Target: bacterial peptide methionine sulfoxide reductase; the sequence shown may be one domain of it.

Target sequence: MASGPKPQYLLRLDELTDGYSVVLYGNKKWGATKTTFTGGRSTKFYAEALDGSDFISLNLYRTRNGPKLKPCEMPAEKVIDFLKNYICFDQP

Starting binder, the first baseline: SEEEEEEREDYVEIVKEILSDIAEAQPGSPAAEAALRILEALRERGDEALFEEYEEEVRRLIRRWEAA

In silico complex, binder last:
């Protein structure tokens, strides 16, 4: 059975470690928090630029009919762009 | 239509996921107690109870959960 490829933003969300991490986006550092629930079917993601200039907030739910992206009072394009374009800030 | 049935199924599944998430994240809180009570009612009386009795309470819980 063939299915389409997963959207890149879902893959990038999955790549983040649960909990707090620092990422780069728009030439700024952001504090990002990823929390998973319901055995991994539900995700809450919040990120805030460390200079306080902006934030990202979303939930993702998975149903029998696929992933359902729920931005919190912001356009889907905003949260999708963040997820596609953040760069991991890897620190030893 | 099948699309309308899928959207309704997704809504019910998402509601149940959110109620479970609230109970997991905020154990013992008033929101968690409400979430568990509603989940039990849906289990005992079927998912239609969501639309017949709990829709306003659920919408308030979801709004607060998604804003948190």
């Amino acid at each position: 059975m063939a299915s389409g490829p997963k959207p890149q933003y879902l893959l990038r969300l999955d790549e983040l470690t649960d909990g707090y991490s620092v990422v780069l986006y728009g030439n700024k550092k952001w504090g990002a928090t990823k929390t998973t629930f319901t055995g991994g079917r539900s995700t809450k993601f919040y990120a805030e630029a460390l200079d306080g200039s902006d934030f990202i907030s979303l939930n993702l739910y998975r149903t029998r009919n696929g992933p359902k992206l729920k931005p919190c009072e912001m356009p889907a394009e905003k949260v999708i762009d963040f997820l596609k374009n953040y760069i991991c800030f890897d620190q030893p | 239509s099948e699309e309308e049935e899928e959207e309704r199924e997704d809504y019910v599944e998402i509601v149940k996921e959110i109620l479970s998430d609230i109970a997991e994240a905020q154990p013992g809180s008033p929101a968690a107690e409400a979430a568990l009570r509603i989940l039990e009612a849906l289990r005992e009386r079927g998912d239609e109870a969501l639309f017949e009795e709990y829709e306003e309470e659920v919408r308030r819980l979801i709004r607060r959960w998604e804003a948190a």

The structures and binding effects on this page are computed predictions; none of them has been measured.

## D10R

The predicted binding outcome for D10R, with the baseline as the point of comparison, is a large loss. D10 sits on helix 1 of the binder, where it packs on target T63, N65 and K68, hydrogen-bonds to T63 and N65, and forms a salt bridge with K68. With R10 the model finds no placement it trusts, so the new contacts can't be read. A likely reason is charge: arginine puts a positive group where the acid had faced a lysine. The baseline stays as it was.

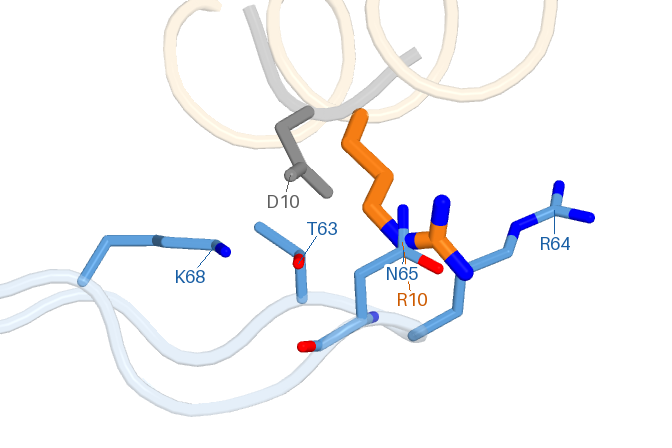
Close-up of D10R laid onto the earlier design's pose, with the old side chain gray, the new one orange and target residues T63, R64, N65 and K68 blue. The close-ups each come from a single predicted structure, whose polar contacts are dashed; a bond that most other predictions lack is treated as absent in the text.

## E13D + I18V

Binding-wise, the E13D + I18V variant is predicted to be improved. Both residues are on helix 1. D13 keeps what E13 had: packing on target T63, a salt bridge with R64 and a hydrogen bond to the R64 backbone. V18 still packs on target Y61, as I18 did. Nearby, binder E6 gains a backbone hydrogen bond to target N65 and E9 now packs on R64, while A25 loses its packing on F37. The extra contacts near R64 may help, but the pair can't be split into separate effects. Both substitutions carry forward into the new baseline.

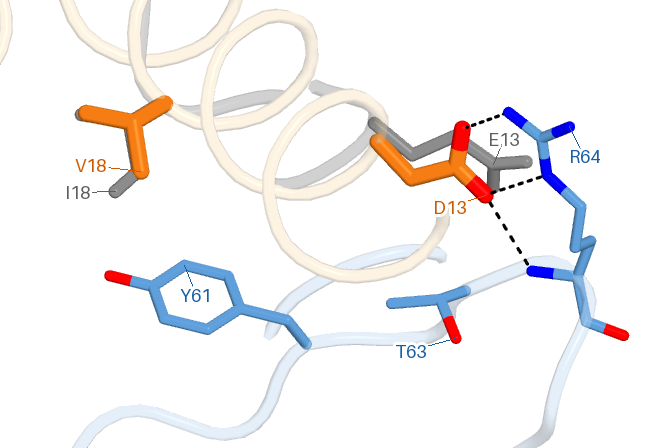
Close-up of E13D and I18V with target residues Y61, T63 and R64.

## E6R + E24F

Introduced into this binder, E6R + E24F is predicted to be a neutral change for binding. R6, near the start of helix 1, keeps the packing on target N65 and the backbone hydrogen bond to it. Further along the helix, F24 packs on target T38, which E24 hardly reached. Elsewhere, I14 no longer packs on target K68 and W65 no longer packs on K44, so small gains and losses may offset each other. The baseline is unchanged.

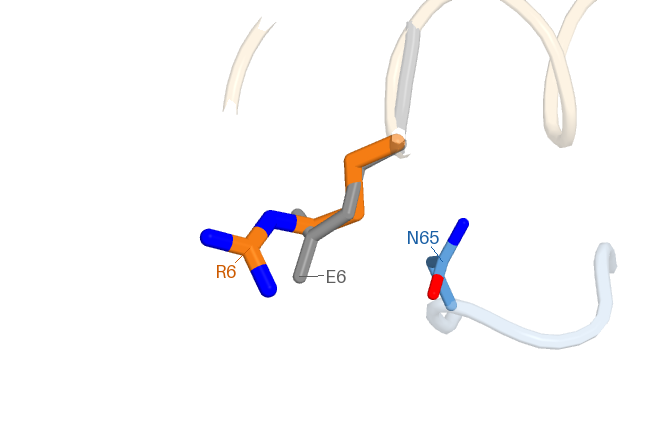
Close-up of E6R with target residue N65.

## E17T + E66L

The binder bearing E17T + E66L is predicted to underperform the baseline. On helix 1, E17 packs on target R41 and S42, with a salt bridge to R41 and a hydrogen bond to S42; T17 only packs, on R41 and Y61. On helix 3, E66 packs on and hydrogen-bonds to target Y61, whereas L66 makes only marginal contact there. Both substitutions remove an acid from a basic, polar surface, which probably costs binding, though the share of each is unknown. Neither is kept.

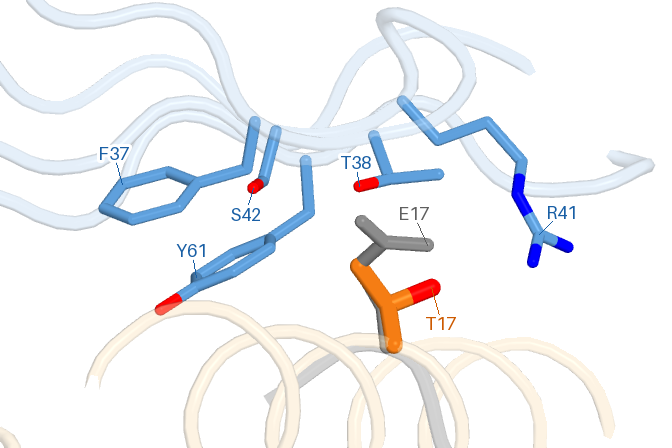
Close-up of E17T with target residues F37, T38, R41, S42 and Y61.

## E9W

The effect of E9W on binding, judged against the baseline, is a predicted reduction. E9, on helix 1, packs on target R64, forms a salt bridge with it and hydrogen-bonds to N65. W9 still packs on R64 but has lost the polar contacts. Tryptophan carries no charge to pair with arginine, and its bulk doesn't seem to make up for that. E9 stays in the baseline.

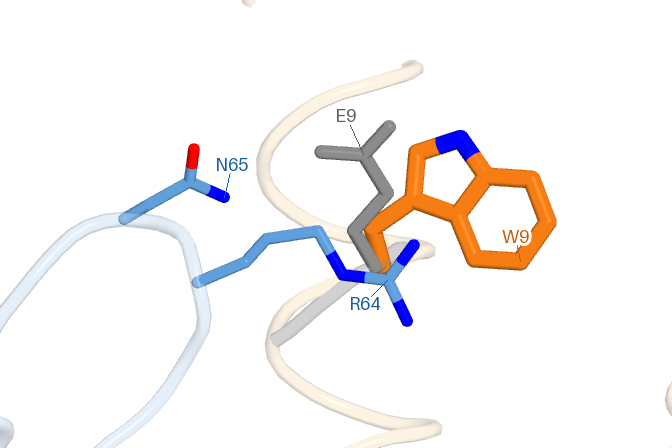
Close-up of E9W with target residues R64 and N65.

## D10T + E66L

The predicted binding outcome for D10T + E66L, compared with the baseline, is a loss. T10 keeps a hydrogen bond to target N65 and packing on T63 and K68, but not the salt bridge with K68 or the hydrogen bond to T63. L66 packs on target N59 and Y61 without E66's hydrogen bond to Y61. W65 picks up a hydrogen bond to Y61 and gives up its packing on K44. The missing charge at position 10 is a plausible cause, but E66L may contribute too. The baseline stands.

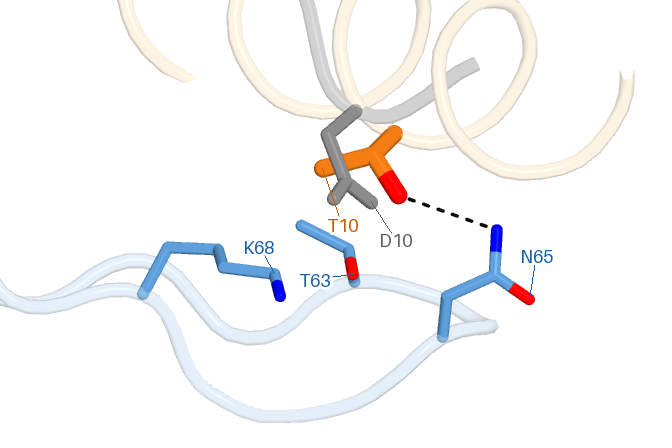
Close-up of D10T with target residues T63, N65 and K68.

## I14F + E24Y

Binding-wise, the I14F + E24Y variant is predicted to be badly impaired. I14 lies on the target-facing side of helix 1 and packs on target Y61, T63 and K68; E24 makes only marginal contact with T38. With both aromatics in place, the model no longer settles on a trustworthy complex. Phenylalanine may be too large for the space that isoleucine fills, but the variant doesn't show which substitution does the harm. Both are dropped.

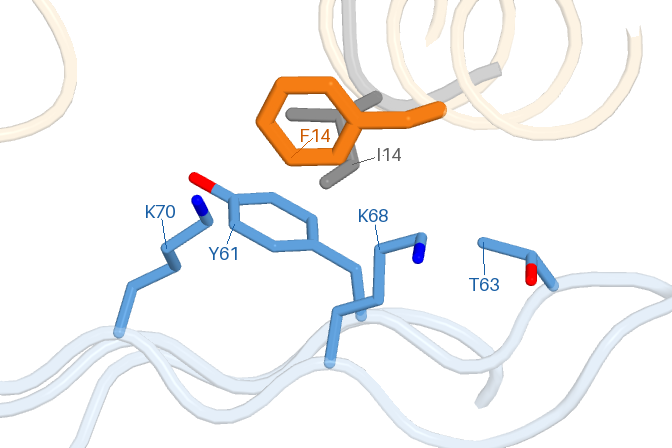
Close-up of I14F with target residues Y61, T63, K68 and K70.

## D13E + E52A

Introduced into this binder, D13E + E52A is predicted to be a neutral change for binding. E13 restores the original residue and keeps the salt bridge with target R64, the hydrogen bond to its backbone and the packing on T63, while also packing on R64. E52, on helix 3, has no steady contact with the target, and neither does A52. The backbone hydrogen bond from E6 to target N65 disappears. Either acid can evidently serve the arginine at position 13. The baseline keeps D13 and E52.

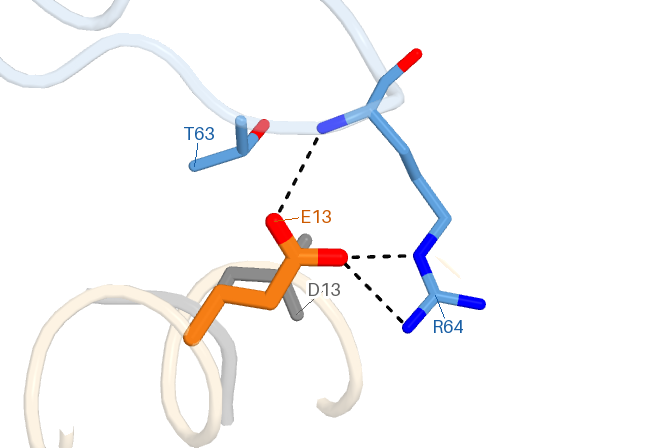
Close-up of D13E with target residues T63 and R64.

## I14L + E24R

The binder bearing I14L + E24R is predicted to underperform the baseline by a wide margin. L14 still packs on target Y61 but loses T63 and K68. R24 hovers near T38, much as E24 did. D10 gains a hydrogen bond to the N65 backbone and D13 packs on R64, yet these don't rescue the variant. Leucine is the same size as isoleucine but differently branched, so shape may matter here; the new positive charge at position 24 could also hurt. Neither substitution is retained.

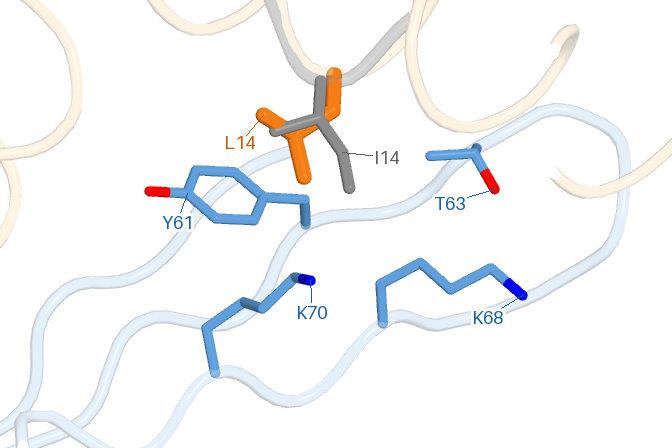
Close-up of I14L with target residues Y61, T63, K68 and K70.

## A25S + A68Q

The effect of A25S + A68Q on binding, judged against the baseline, is a predicted improvement. Position 25 is on helix 1 beside target F37, and position 68 is at the binder's C-terminal end near target K44. Both touch the target only marginally, before and after. The listed contacts therefore don't explain the gain, and nothing here separates the two substitutions. Both join the baseline.

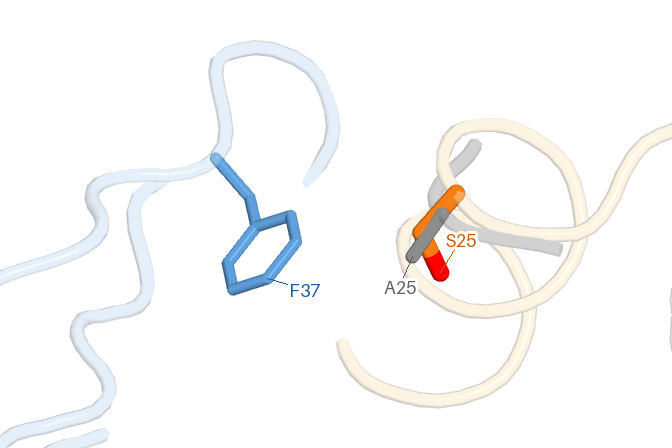
Close-up of A25S with target residue F37.

## E17I

The predicted binding outcome for E17I, with the baseline as the point of comparison, is a gain. In the current baseline model, E17 packs on target G40, Y61 and R62 and hydrogen-bonds to the R62 backbone. I17 gives up that hydrogen bond and packs on R41 and Y61. A greasy side chain against the tyrosine ring probably repays the lost polar contact. T17 touched the same target residues in a weaker variant, but threonine is smaller and more polar, and it came with E66L. I17 enters the baseline.

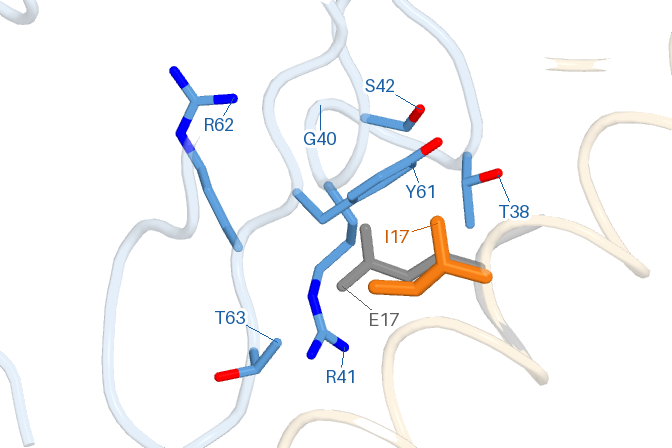
Close-up of E17I with target residues T38, G40, R41, S42, Y61, R62 and T63.

## D13E + V18I

Binding-wise, the D13E + V18I variant is predicted to be impaired. It returns both positions to their starting residues. E13 keeps the salt bridge with target R64, and I18 still packs on Y61. The visible losses are at neighbors: E6 loses its backbone hydrogen bond to target N65, and E9 loses its packing on R64 and its hydrogen bond to N65. A slightly longer side chain at either position might disturb the fit, but the contacts don't say which. D13 and V18 remain.

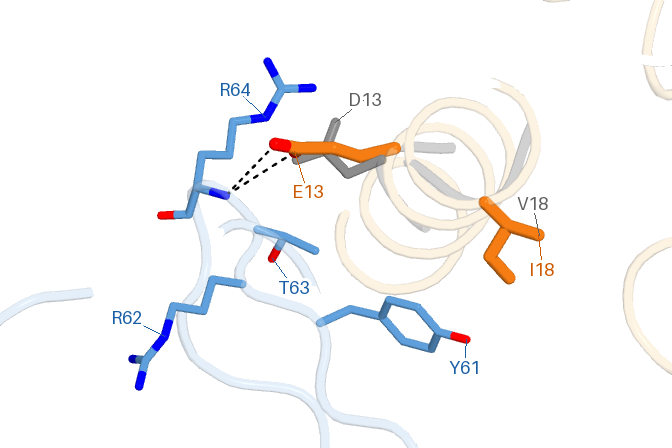
Close-up of D13E and V18I with target residues Y61, R62, T63 and R64.

## E6W + E66K

Introduced into this binder, E6W + E66K is predicted to be a severe setback for binding. W6 still packs on target N65 but loses the backbone hydrogen bond to it. K66 has no steady contact, where E66 packed on target N59 and Y61 and hydrogen-bonded to Y61. W65 also lets go of K44, and E9 loses its salt bridge with R64. Placing a lysine near the target's own lysines is a likely source of repulsion, though W6 may share the blame. The baseline is kept.

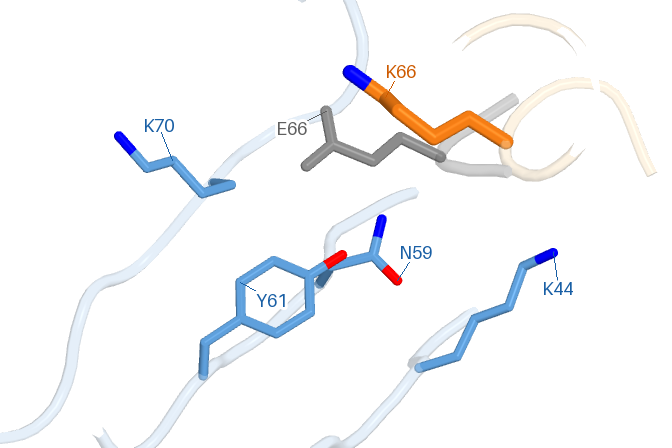
Close-up of E66K with target residues K44, N59, Y61 and K70.

## E9W, on the newer baseline

The binder bearing E9W is predicted to fall far short of the baseline. This repeats an earlier substitution, now alongside S25, Q68 and I17. E9's salt bridge and packing with target R64 and its hydrogen bond to N65 all vanish, and W9 finds no steady contact of its own. E6 also stops packing on N65. As before, losing the negative charge opposite R64 is the likeliest reason. E9 stays.

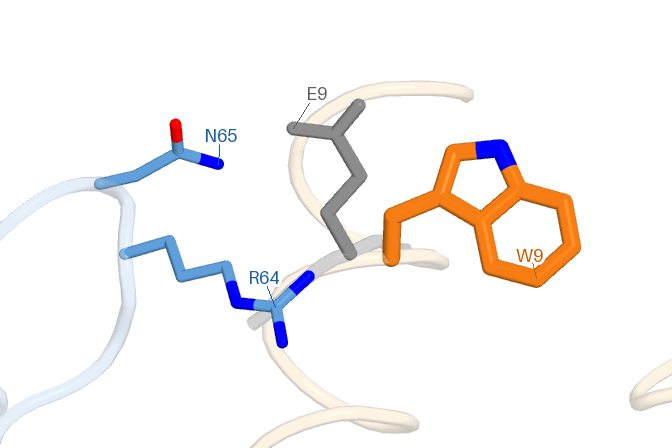
Close-up of E9W in the newer baseline, with target residues R64 and N65.

## E52T

The effect of E52T on binding, judged against the baseline, is predicted to be neutral. Position 52 is on helix 3, away from the target, and neither E52 nor T52 makes steady contact. I14 loses its packing on target K68 in this model, with no clear consequence. A residue that doesn't touch the target would be expected to matter little. E52 is left in place.

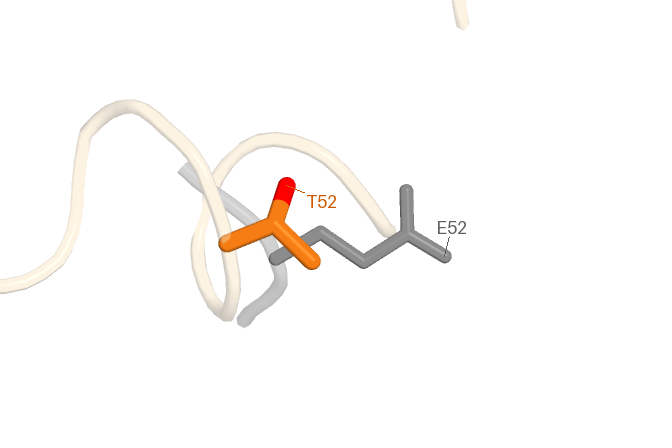
Close-up of E52T, with no target residue close enough to be drawn.

## D10G

The predicted binding outcome for D10G, compared with the baseline, is a large loss. Glycine has no side chain, so the salt bridge with target K68 and the hydrogen bonds to T63 and N65 go, leaving slight contact with N65. E6 and E9 also lose packing on N65 and R64, and E9 its salt bridge. The absent acid is the simplest explanation, although glycine can also loosen a helix. D10 stays.

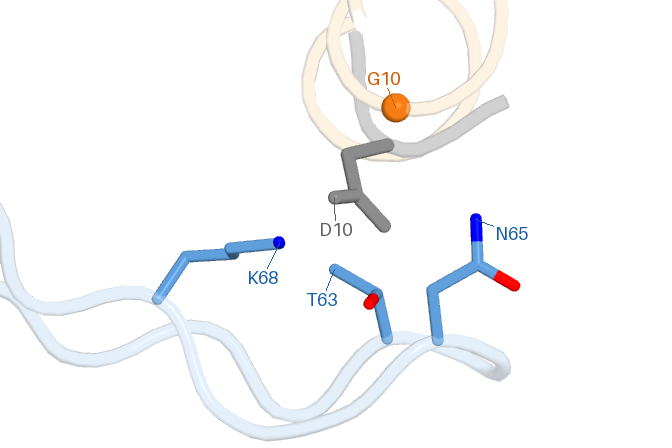
Close-up of D10G with target residues T63, N65 and K68.

## D10Y

Binding-wise, the D10Y variant is predicted to be strongly impaired. Y10 packs on target T63, N65 and K68, just as D10 does, but without the hydrogen bonds or the salt bridge. I17 gains packing on T63, while E6 and E9 lose contacts with N65 and R64. Since the packing at position 10 survives, the lost charge and polar contacts are the probable cause. The baseline keeps D10.

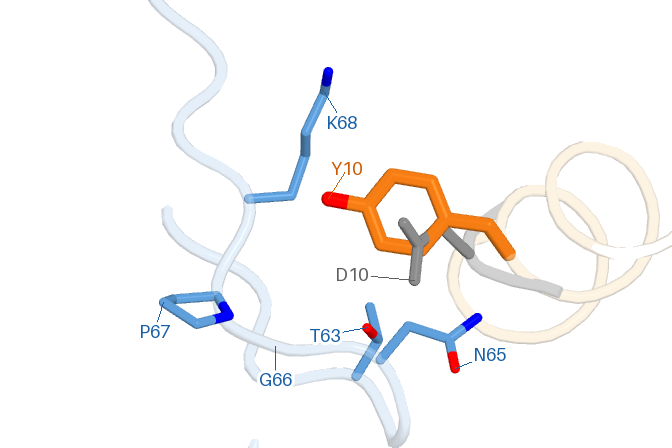
Close-up of D10Y with target residues T63, N65, G66, P67 and K68.

## The resulting design

The best design carries E13D, I18V, A25S, A68Q and E17I, and is predicted to bind far better than the starting binder.

Final binder: SEEEEEEREDYVDIVKIVLSDIAESQPGSPAAEAALRILEALRERGDEALFEEYEEEVRRLIRRWEAQ

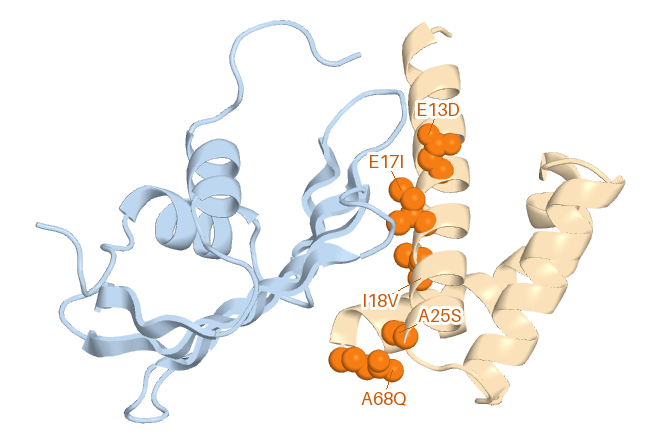
The whole final complex, with the target pale blue, the binder pale orange and the side chains that differ from the start shown as orange spheres.

## What this target wants from a binder

The predictions favor a helix that sets acids against the target's basic and polar residues and a few greasy side chains against Y61. Position 10 is the clearest case: aspartate meets target K68, T63 and N65, and arginine, glycine and tyrosine each cost a great deal on their own. Packing alone doesn't replace the acid. Glutamate at position 9 plays a similar part for R64 and N65, and tryptophan fails there twice.

Position 13 also wants an acid for R64, but whether aspartate really beats glutamate is unsettled, because its swaps always came with another. The same doubt covers valine over isoleucine at position 18. Position 17 favors isoleucine against Y61 and R41. Position 14 is best left as isoleucine, although its failed replacements each came with a change at position 24. Glutamate at position 66 looks worth keeping for Y61; leucine and lysine there appear only in losing pairs.

W65, which packs on F37 and K44, and D21, which packs on F37 and hydrogen-bonds to S42, complete the modelled interface but were never varied. Serine at 25 and glutamine at 68 help as a pair, for reasons the contacts don't show. Position 52 seems free to change. The main things to avoid are new positive charges facing the target's lysines and arginines, and bulky aromatics in place of acids that already pair with them.